The target is an acetyltransferase (GNAT) family protein from Flavobacterium.

Target sequence: MPIELKKIDASELIPIRHLVLRDGRPIETCIFEGDTLSSTIHFGLFFEHELIGVASLYSSKNKKLSNADQYQLRGMAILPKYQQKGFGRRLLEHCENQLKTQSNRLLWFHAREKAVPFYKKLGYTILGDFFIIESIGPHVVMYKNLSSE

Starting nanobody, numbered sequentially along the chain: QVQLQESGGGLVQAGGSLRLSCAASEHDPSTTAVGWFRQAPGKEREFVAAIELSNDKTYYADSVKGRFTISRDNAKRTQYLQMSSLKPEDTAVYYCAANRVTRSGGQITYDYYWGQGTQVTVSS

Modelled complex:
Amino acid sequence: MPIELKKIDASELIPIRHLVLRDGRPIETCIFEGDTLSSTIHFGLFFEHELIGVASLYSSKNKKLSNADQYQLRGMAILPKYQQKGFGRRLLEHCENQLKTQSNRLLWFHAREKAVPFYKKLGYTILGDFFIIESIGPHVVMYKNLSSE
Amino acid sequence: QVQLQESGGGLVQAGGSLRLSCAASEHDPSTTAVGWFRQAPGKEREFVAAIELSNDKTYYADSVKGRFTISRDNAKRTQYLQMSSLKPEDTAVYYCAANRVTRSGGQITYDYYWGQGTQVTVSS
């Protein structure tokens, strides 16, 4: 099996987050608030035994969304040489499947403007308008209800 | 309350240039970026360009990159969109926008001010 998706520890995220999301910045910027909370879930995507992608799920509400049970996706990253090969979709689908154990659960995130078409194809809906996250660029909130039906 | 006023829209031939202006009525320290969106008839409003107020970093939609330039004059609380090499598909109502960032209880909230819009029409 060339692909494996599994839960990983927060410490295993750091090299991938640094290389993909925080290149040229101090390593401590790769530690996100809530990474060590028991409610937080971290996933790794392994290809041929190499960790090539990561994503994290946080129990966190967006005030503009009314669902009582919400998770936020943060830190989704795929190593550059493995991008545009369907690995991002597979990692996101794994995160969704992990969360589908309850009714009315919602997954949301700040999507980069250039990634919106990718998430729309996967059933995510835009909420509101684009905004600028300082030094990262235009983002928009996207969300999807993850019903177990 | 901050109000945004667009000006400079109009009719222009394909290949031409146009400069839009947007003035803010007052300073709002929670505003972190200003920019432009556009909406053509029957289409969703789309992002065009933005500039961060702290560092002047700029962002452009792929469809306008290389043709449009955003800039600002902080002393006048005014931002500008220089549009060059205009195409009929650039025809839209252009909206000035300012995004605000509010931090409370460890949560970041993004809000918007909007202008009334200015029509840009590009003809052959």

All structures and changes in binding described here are computational predictions, unconfirmed by measurement.

## Variant 1: Positions 33, 55 and 99

With A33F/N55H/N99W, this binder is predicted to grip the target far worse than the starting design. Originally, binder Ala33 in CDR1 rests on target Ile132, and Asn55 in CDR2 only grazes target Glu134 and Ser135. Binder Asn99 in CDR3 packs against target Phe131 and hydrogen-bonds to the Ile132 backbone. The variant has no reliable pose. Large rings may crowd this target strand, but no single substitution can be blamed.

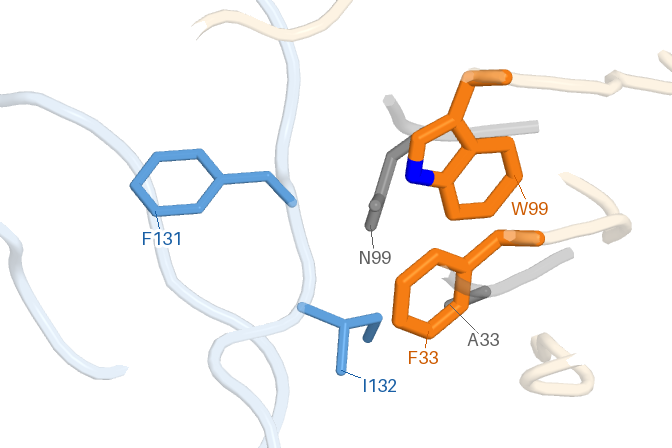
A33F and N99W near target Phe131 and Ile132, with old side chains gray, new ones orange and target residues blue. Here and below, any dashes link polar atoms that lie close in one sampled model; some don't hold up in repeat predictions, and the text doesn't count them.

## Variant 2: Positions 33, 54 and 55

The prediction for A33R/S54R/N55L on the target: probable severe impairment. Binder Ser54 in CDR2 normally hydrogen-bonds to target Glu134. Arginine could in principle pair with that acid, but the variant finds no convincing placement. A long, charged side chain replacing binder Ala33 beside hydrophobic target Ile132 is one possible cause. The starting design remains the running best.

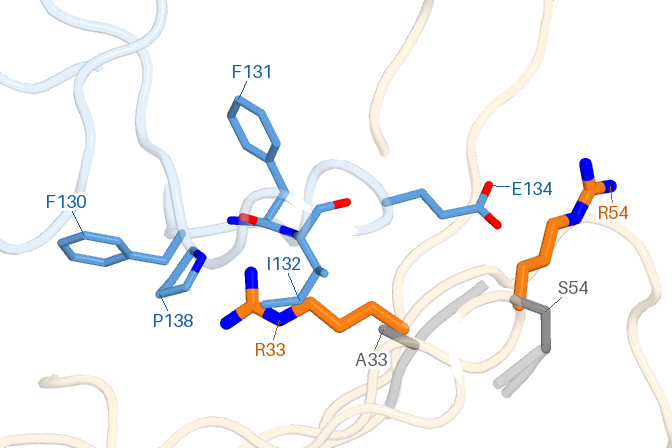
A33R and S54R laid onto the earlier design's pose, near target Phe131, Ile132 and Glu134.

## Variant 3: Position 99

With N99Q, the binder's predicted hold on the target tightens. Glutamine keeps asparagine's contact with target Phe131 and its hydrogen bond to the Ile132 backbone, and now packs against Ile132 too. Binder framework residue Phe37 also picks up target Asp129. The extra methylene may let the side chain sit better against this nonpolar patch. N99Q enters the running best.

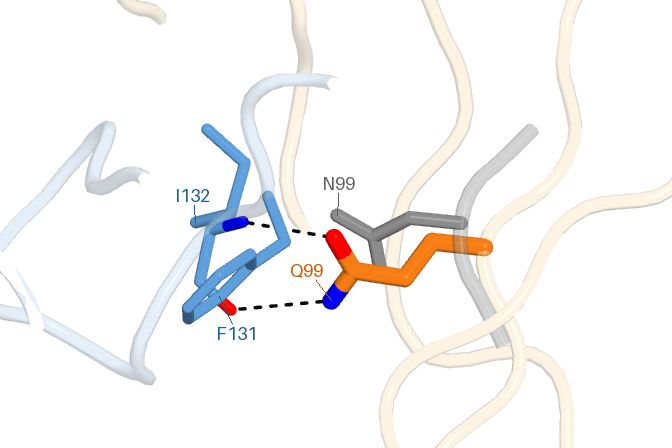
N99Q beside target Phe131 and Ile132.

## Variant 4: Positions 33, 52 and 57

With A33S/E52Q/K57H, the binder is expected to grip worse than the running best. Binder Ser33 still touches target Ile132. In CDR2, Gln52 removes the like-charge pairing of Glu52 with target Glu134 and keeps the hydrogen bond to the Ser135 backbone, but loses contact with Ile132. Binder His57 drops Lys57's bond to the Ser135 backbone, and Tyr112 loses one to the target Phe131 backbone. Together, these losses may outweigh any electrostatic relief.

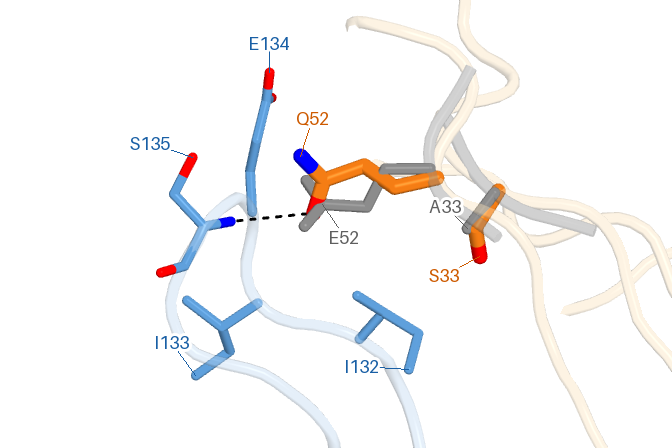
E52Q and A33S beside target Ile132, Glu134 and Ser135.

## Variant 5: Position 59

Y59K on the target, as modelled: probable large impairment. Binder Tyr59 in CDR2 lies across target Ile132, Gly137 and Pro138, and with lysine there is no dependable pose. This lone substitution suggests that the patch suits a broad ring much better than a flexible, charged chain.

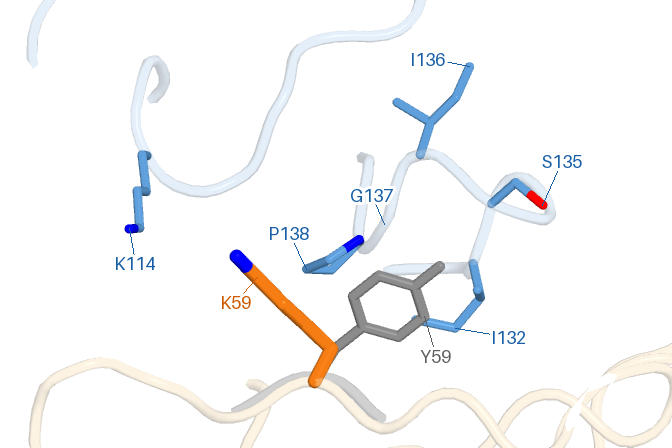
Y59K near target Lys114, Ile132, Gly137 and Pro138.

## Variant 6: Position 112

With Y112H, the computed hold on the target tightens. Binder Tyr112 in CDR3 packs against target Phe130 and Phe131 and hydrogen-bonds to both backbones. Histidine retains only the bond to the Phe130 backbone, so the contacts do not explain the gain. Y112H joins N99Q in the running best.

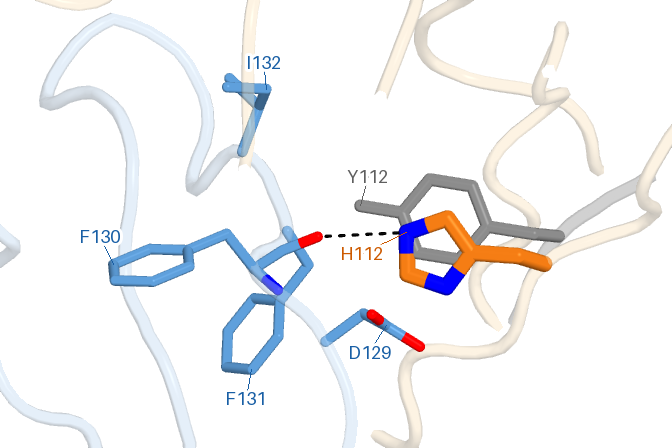
Y112H beside target Asp129, Phe130 and Phe131.

## Variant 7: Position 106

With G106I, the binder is predicted to grip about as well as the running best. Binder Gly106 in CDR3 hardly reaches target Glu33, whereas isoleucine packs against Glu33 and Ser60. Binder Asn55 also gains a hydrogen bond to target Ser135. The polar partners may offer isoleucine little reward, and the substitution is not kept at this step.

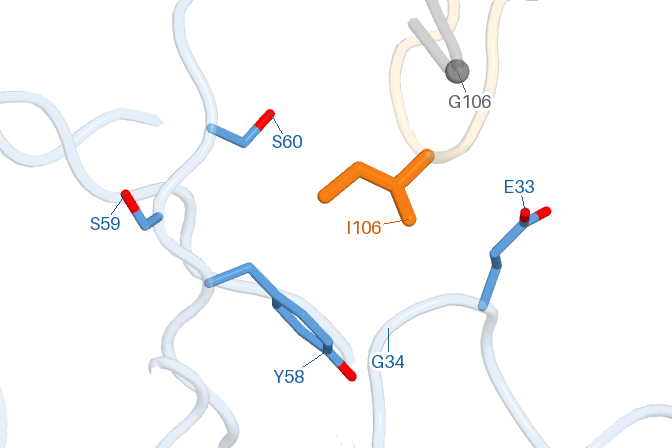
G106I near target Glu33, Tyr58 and Ser60.

## Variant 8: Position 107

The computed effect of Q107T on the target: probably a wash. Binder Gln107 in CDR3 hydrogen-bonds to the backbone of target Lys61, while the shorter threonine leans on Lys63 instead. This looks like an even trade along the target loop, and the running best is unchanged.

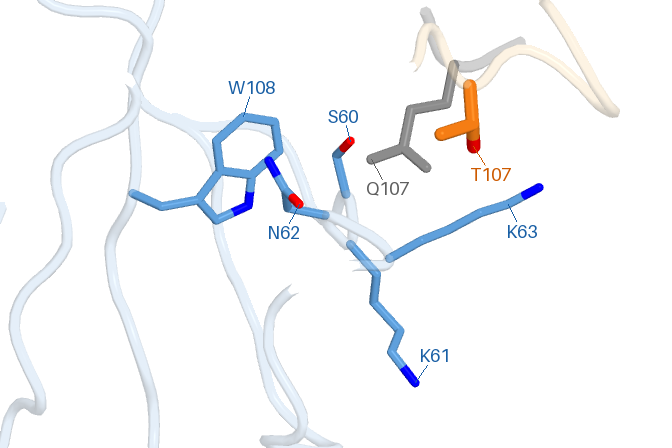
Q107T beside target Lys61, Asn62 and Lys63.

## Variant 9: Positions 50, 52 and 111

With A50R/E52D/D111E, the predicted hold loosens drastically. In the running best, binder Ala50 in CDR2 and Glu52 both touch target Ile132, while Asp111 in CDR3 forms a salt bridge with target Lys64. The variant yields no trustworthy pose. Arginine may be too bulky and polar for alanine's place, although changing the lengths of the two acids could also matter.

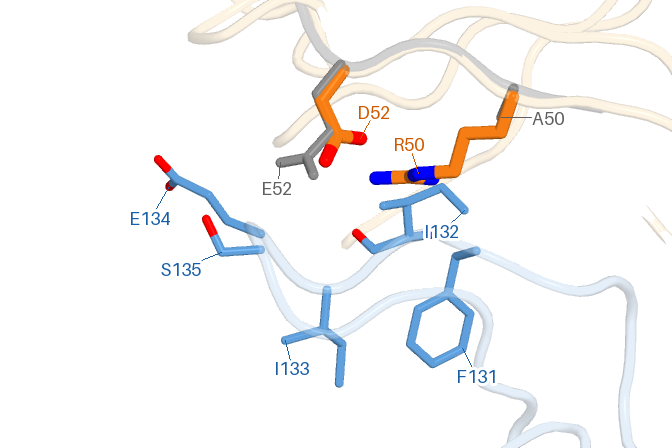
E52D and A50R laid onto the earlier design's pose, near target Ile132, Glu134 and Ser135.

## Variant 10: Positions 52, 104 and 112

With E52Q/S104R/H112Y, the modelled grip is far worse. Binder Gln52 again loses target Ile132. In CDR3, Ser104 only brushes target Lys63, and arginine puts a like charge beside it. Binder Tyr112 regains its contacts with target Phe130 and Phe131 but reverses an earlier improvement, and Tyr110 loses its backbone hydrogen bond to target Lys64. Any of these could contribute.

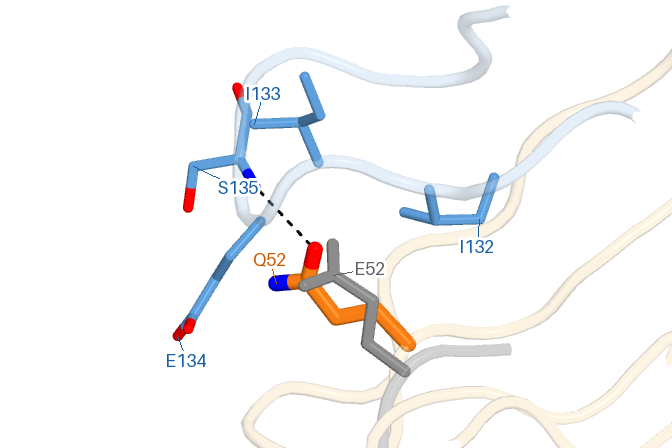
E52Q beside target Ile132, Glu134 and Ser135.

## Variant 11: Position 99

Q99V on the target is predicted to be a wash. Valine keeps target Phe131 but gives up glutamine's packing and backbone hydrogen bond at Ile132. Binder Phe37 loses target Asp129, while binder Tyr59 and Tyr110 gain target Ile136 and Ile133, respectively. The hydrogen bond therefore seems dispensable, perhaps because nearby packing compensates. Gln99 stays.

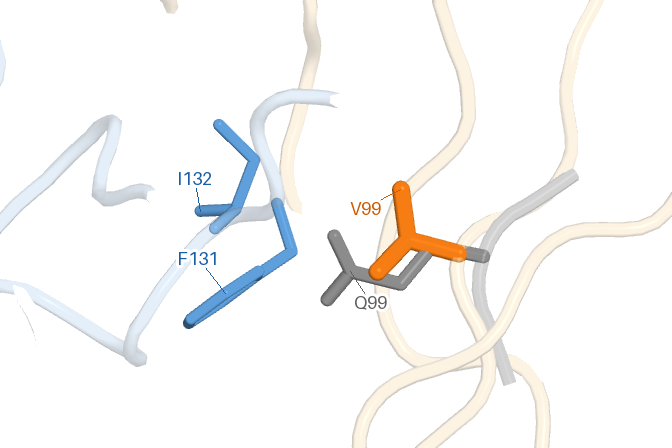
Q99V beside target Phe131 and Ile132.

## Variant 12: Positions 52, 59 and 110

With E52T/Y59E/Y110M, the hold is expected to loosen sharply. Binder Thr52 scarcely reaches target Ile132 and Glu134, and loses the bond to the Ser135 backbone, as does Lys57. Binder Glu59 keeps target Ile132 and Pro138 but not Gly137, and Phe37 loses target Asp129. In CDR3, Met110 preserves tyrosine's contacts with target Phe131 and Lys64, so the CDR2 substitutions are the likelier cause.

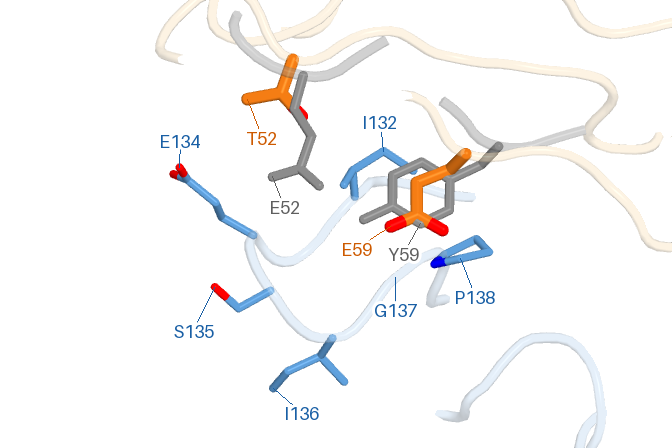
Y59E and E52T near target Ile132, Glu134, Gly137 and Pro138.

## Variant 13: Positions 59, 106 and 107

With Y59W/G106I/Q107T, the binder is predicted to grip better. Binder Trp59 keeps tyrosine's partners and extends over target Ser135 and Ile136. Binder Ile106 now packs against target Glu33, Gly34, Leu37 and Tyr58, while Thr107 exchanges the Lys61 backbone for a hydrogen bond to target Ser60 and contact with Trp108. The hydrogen bond to target Ser135 passes from binder Lys57 to Asn55, and Tyr110 gains target Ile133.

G106I and Q107T each make little difference alone, which points toward the larger ring. However, both sit differently here and Y59W is never tried alone, so the gain belongs to the combination. All three enter the running best.

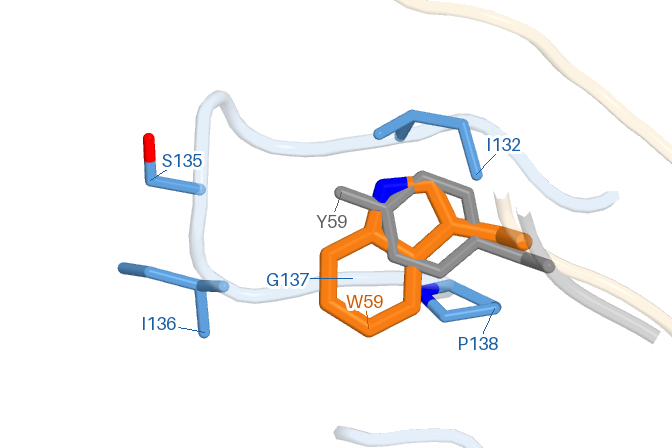
Y59W beside target Ile132 and the stretch from Ser135 to Pro138.

## Variant 14: Positions 52, 106 and 108

The prediction for E52G/I106G/I108T on the target: probable major impairment. Binder Gly52 has no lasting contact, and Gly106 gives up the patch around target Leu37 and Tyr58. In CDR3, Thr108, like the isoleucine it replaces, only skims target His110. Binder Asn55 loses its bond to target Ser135, and Trp59 slips off Ser135 and Ile136. Removing side chains at two separate patches plausibly accounts for the drop.

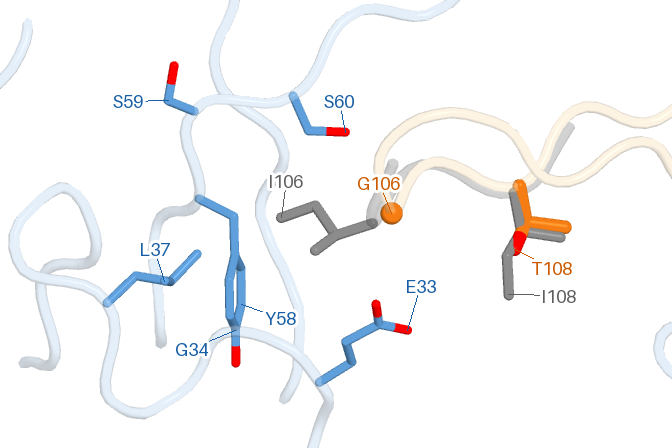
I106G and I108T, shown with target Glu33, Gly34, Leu37 and Tyr58.

## Variant 15: Positions 59, 108 and 110

With W59N/I108Y/Y110V, the predicted hold loosens. Of tryptophan's partners, binder Asn59 keeps only target Pro138. Binder Val110 retains target Phe131 and the backbone bond to Lys64 but releases His110 and Ile133. Binder Tyr108 now covers those two target residues and Phe131. Elsewhere, a salt bridge forms between binder Asp62 and target Lys114, while the one between binder Asp111 and target Lys64 breaks. The new contacts apparently fail to repay the losses.

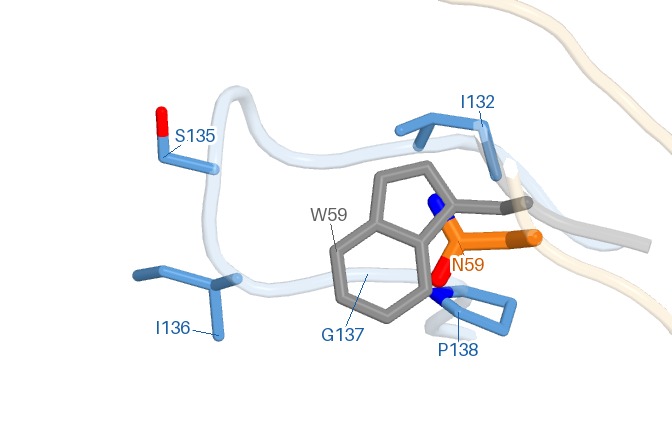
W59N near target Ile132, Ile136 and Pro138.

## Variant 16: Position 110

With Y110G, the binder's computed grip is worse. Glycine keeps the backbone hydrogen bond to target Lys64 but loses all the ring's packing against target His110, Phe131 and Ile133. Binder Ile106 also leaves target Leu37. New hydrogen bonds from binder Thr107 and Ile108 do not offset this, suggesting that side-chain packing at this position matters.

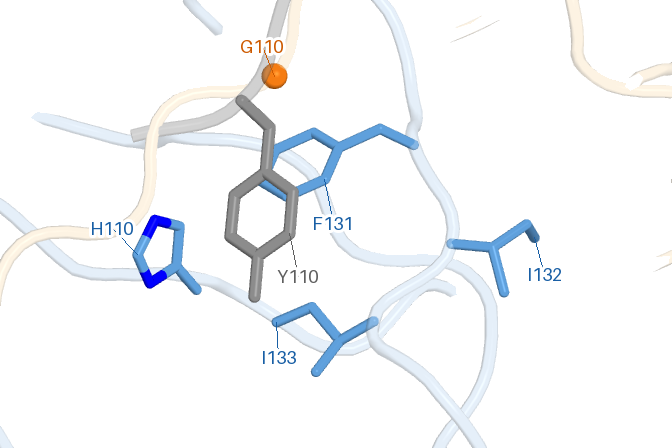
Y110G beside target His110, Phe131 and Ile133.

## Variant 17: Position 108

I108E on the target, as modelled: probably no real change. Isoleucine and glutamate both make only glancing contact with target Trp108 and His110, which may be why the charge is tolerated. The binder keeps Ile108.

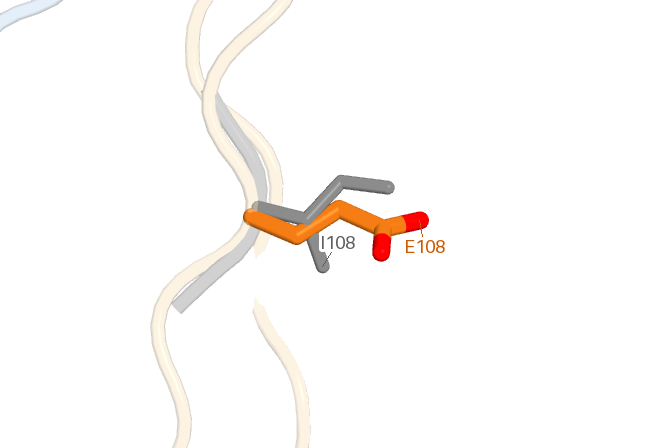
I108E, with no target residue close enough to be drawn.

## Variant 18: Position 57

With K57V, the predicted hold is essentially unchanged. Binder Lys57 by now only grazes target Ser135, and valine makes no steady contact, so there seems little to lose. Lys57 stays.

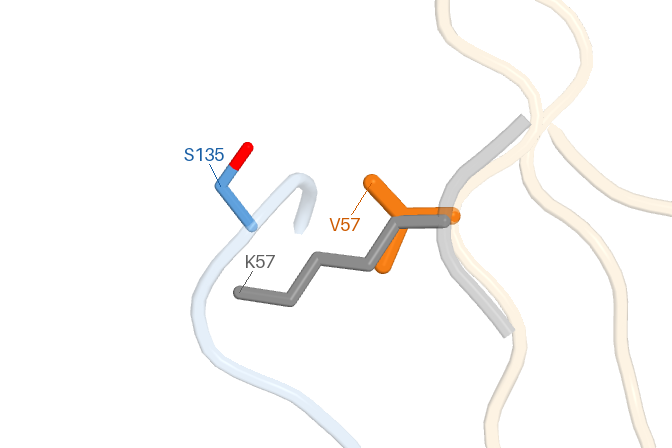
K57V near target Ser135.

## The resulting design

The best design overall is variant 13, carrying Y59W/N99Q/G106I/Q107T/Y112H. It has a confidently modelled interface and is predicted to bind far better than the start.

Final sequence: QVQLQESGGGLVQAGGSLRLSCAASEHDPSTTAVGWFRQAPGKEREFVAAIELSNDKTWYADSVKGRFTISRDNAKRTQYLQMSSLKPEDTAVYYCAAQRVTRSGITITYDHYWGQGTQVTVSS

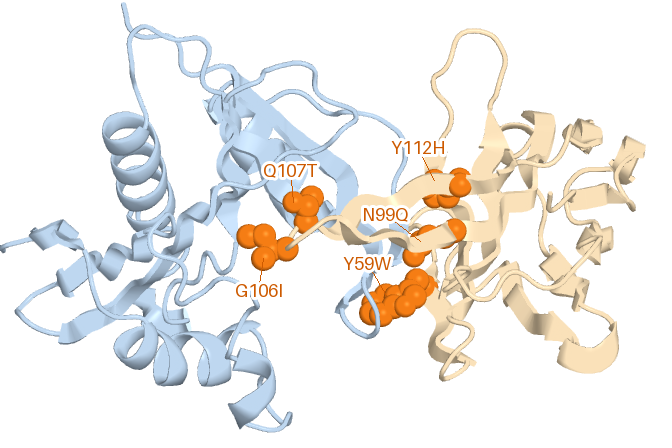
The whole final complex, with the target pale blue, the binder pale orange and side chains that differ from the start as orange spheres.

## What the predictions favor

The interface centers on the target stretch from Asp129 to Pro138. The predictions favor a broad aromatic at binder position 59 over target Ile132, Gly137 and Pro138, with tryptophan in the best design. They also favor a substantial side chain such as tyrosine at binder position 110, against target Phe131 and Ile133. Glutamine or valine serves at binder position 99, and histidine outperforms tyrosine at 112. Binder framework residues Phe37, Arg45, Phe47 and Trp114 also contact this stretch but are untested.

At a second patch, binder Ile106 and Thr107 meet target Leu37, Tyr58, Ser60 and Trp108, though their benefit appears only in combination with Trp59. Binder Asp111 pairs with target Lys64. Binder Glu52 is worth keeping despite neighboring target Glu134: every variant replacing it scores as a predicted loss, although each has other substitutions too. Binder positions 57 and 108 appear tolerant.

The predictions argue against charged or small residues at binder position 59 and glycine at 110. On weaker evidence from combined substitutions, they also disfavor bulk at binder positions 33 and 50 and added positive charge beside target Lys63.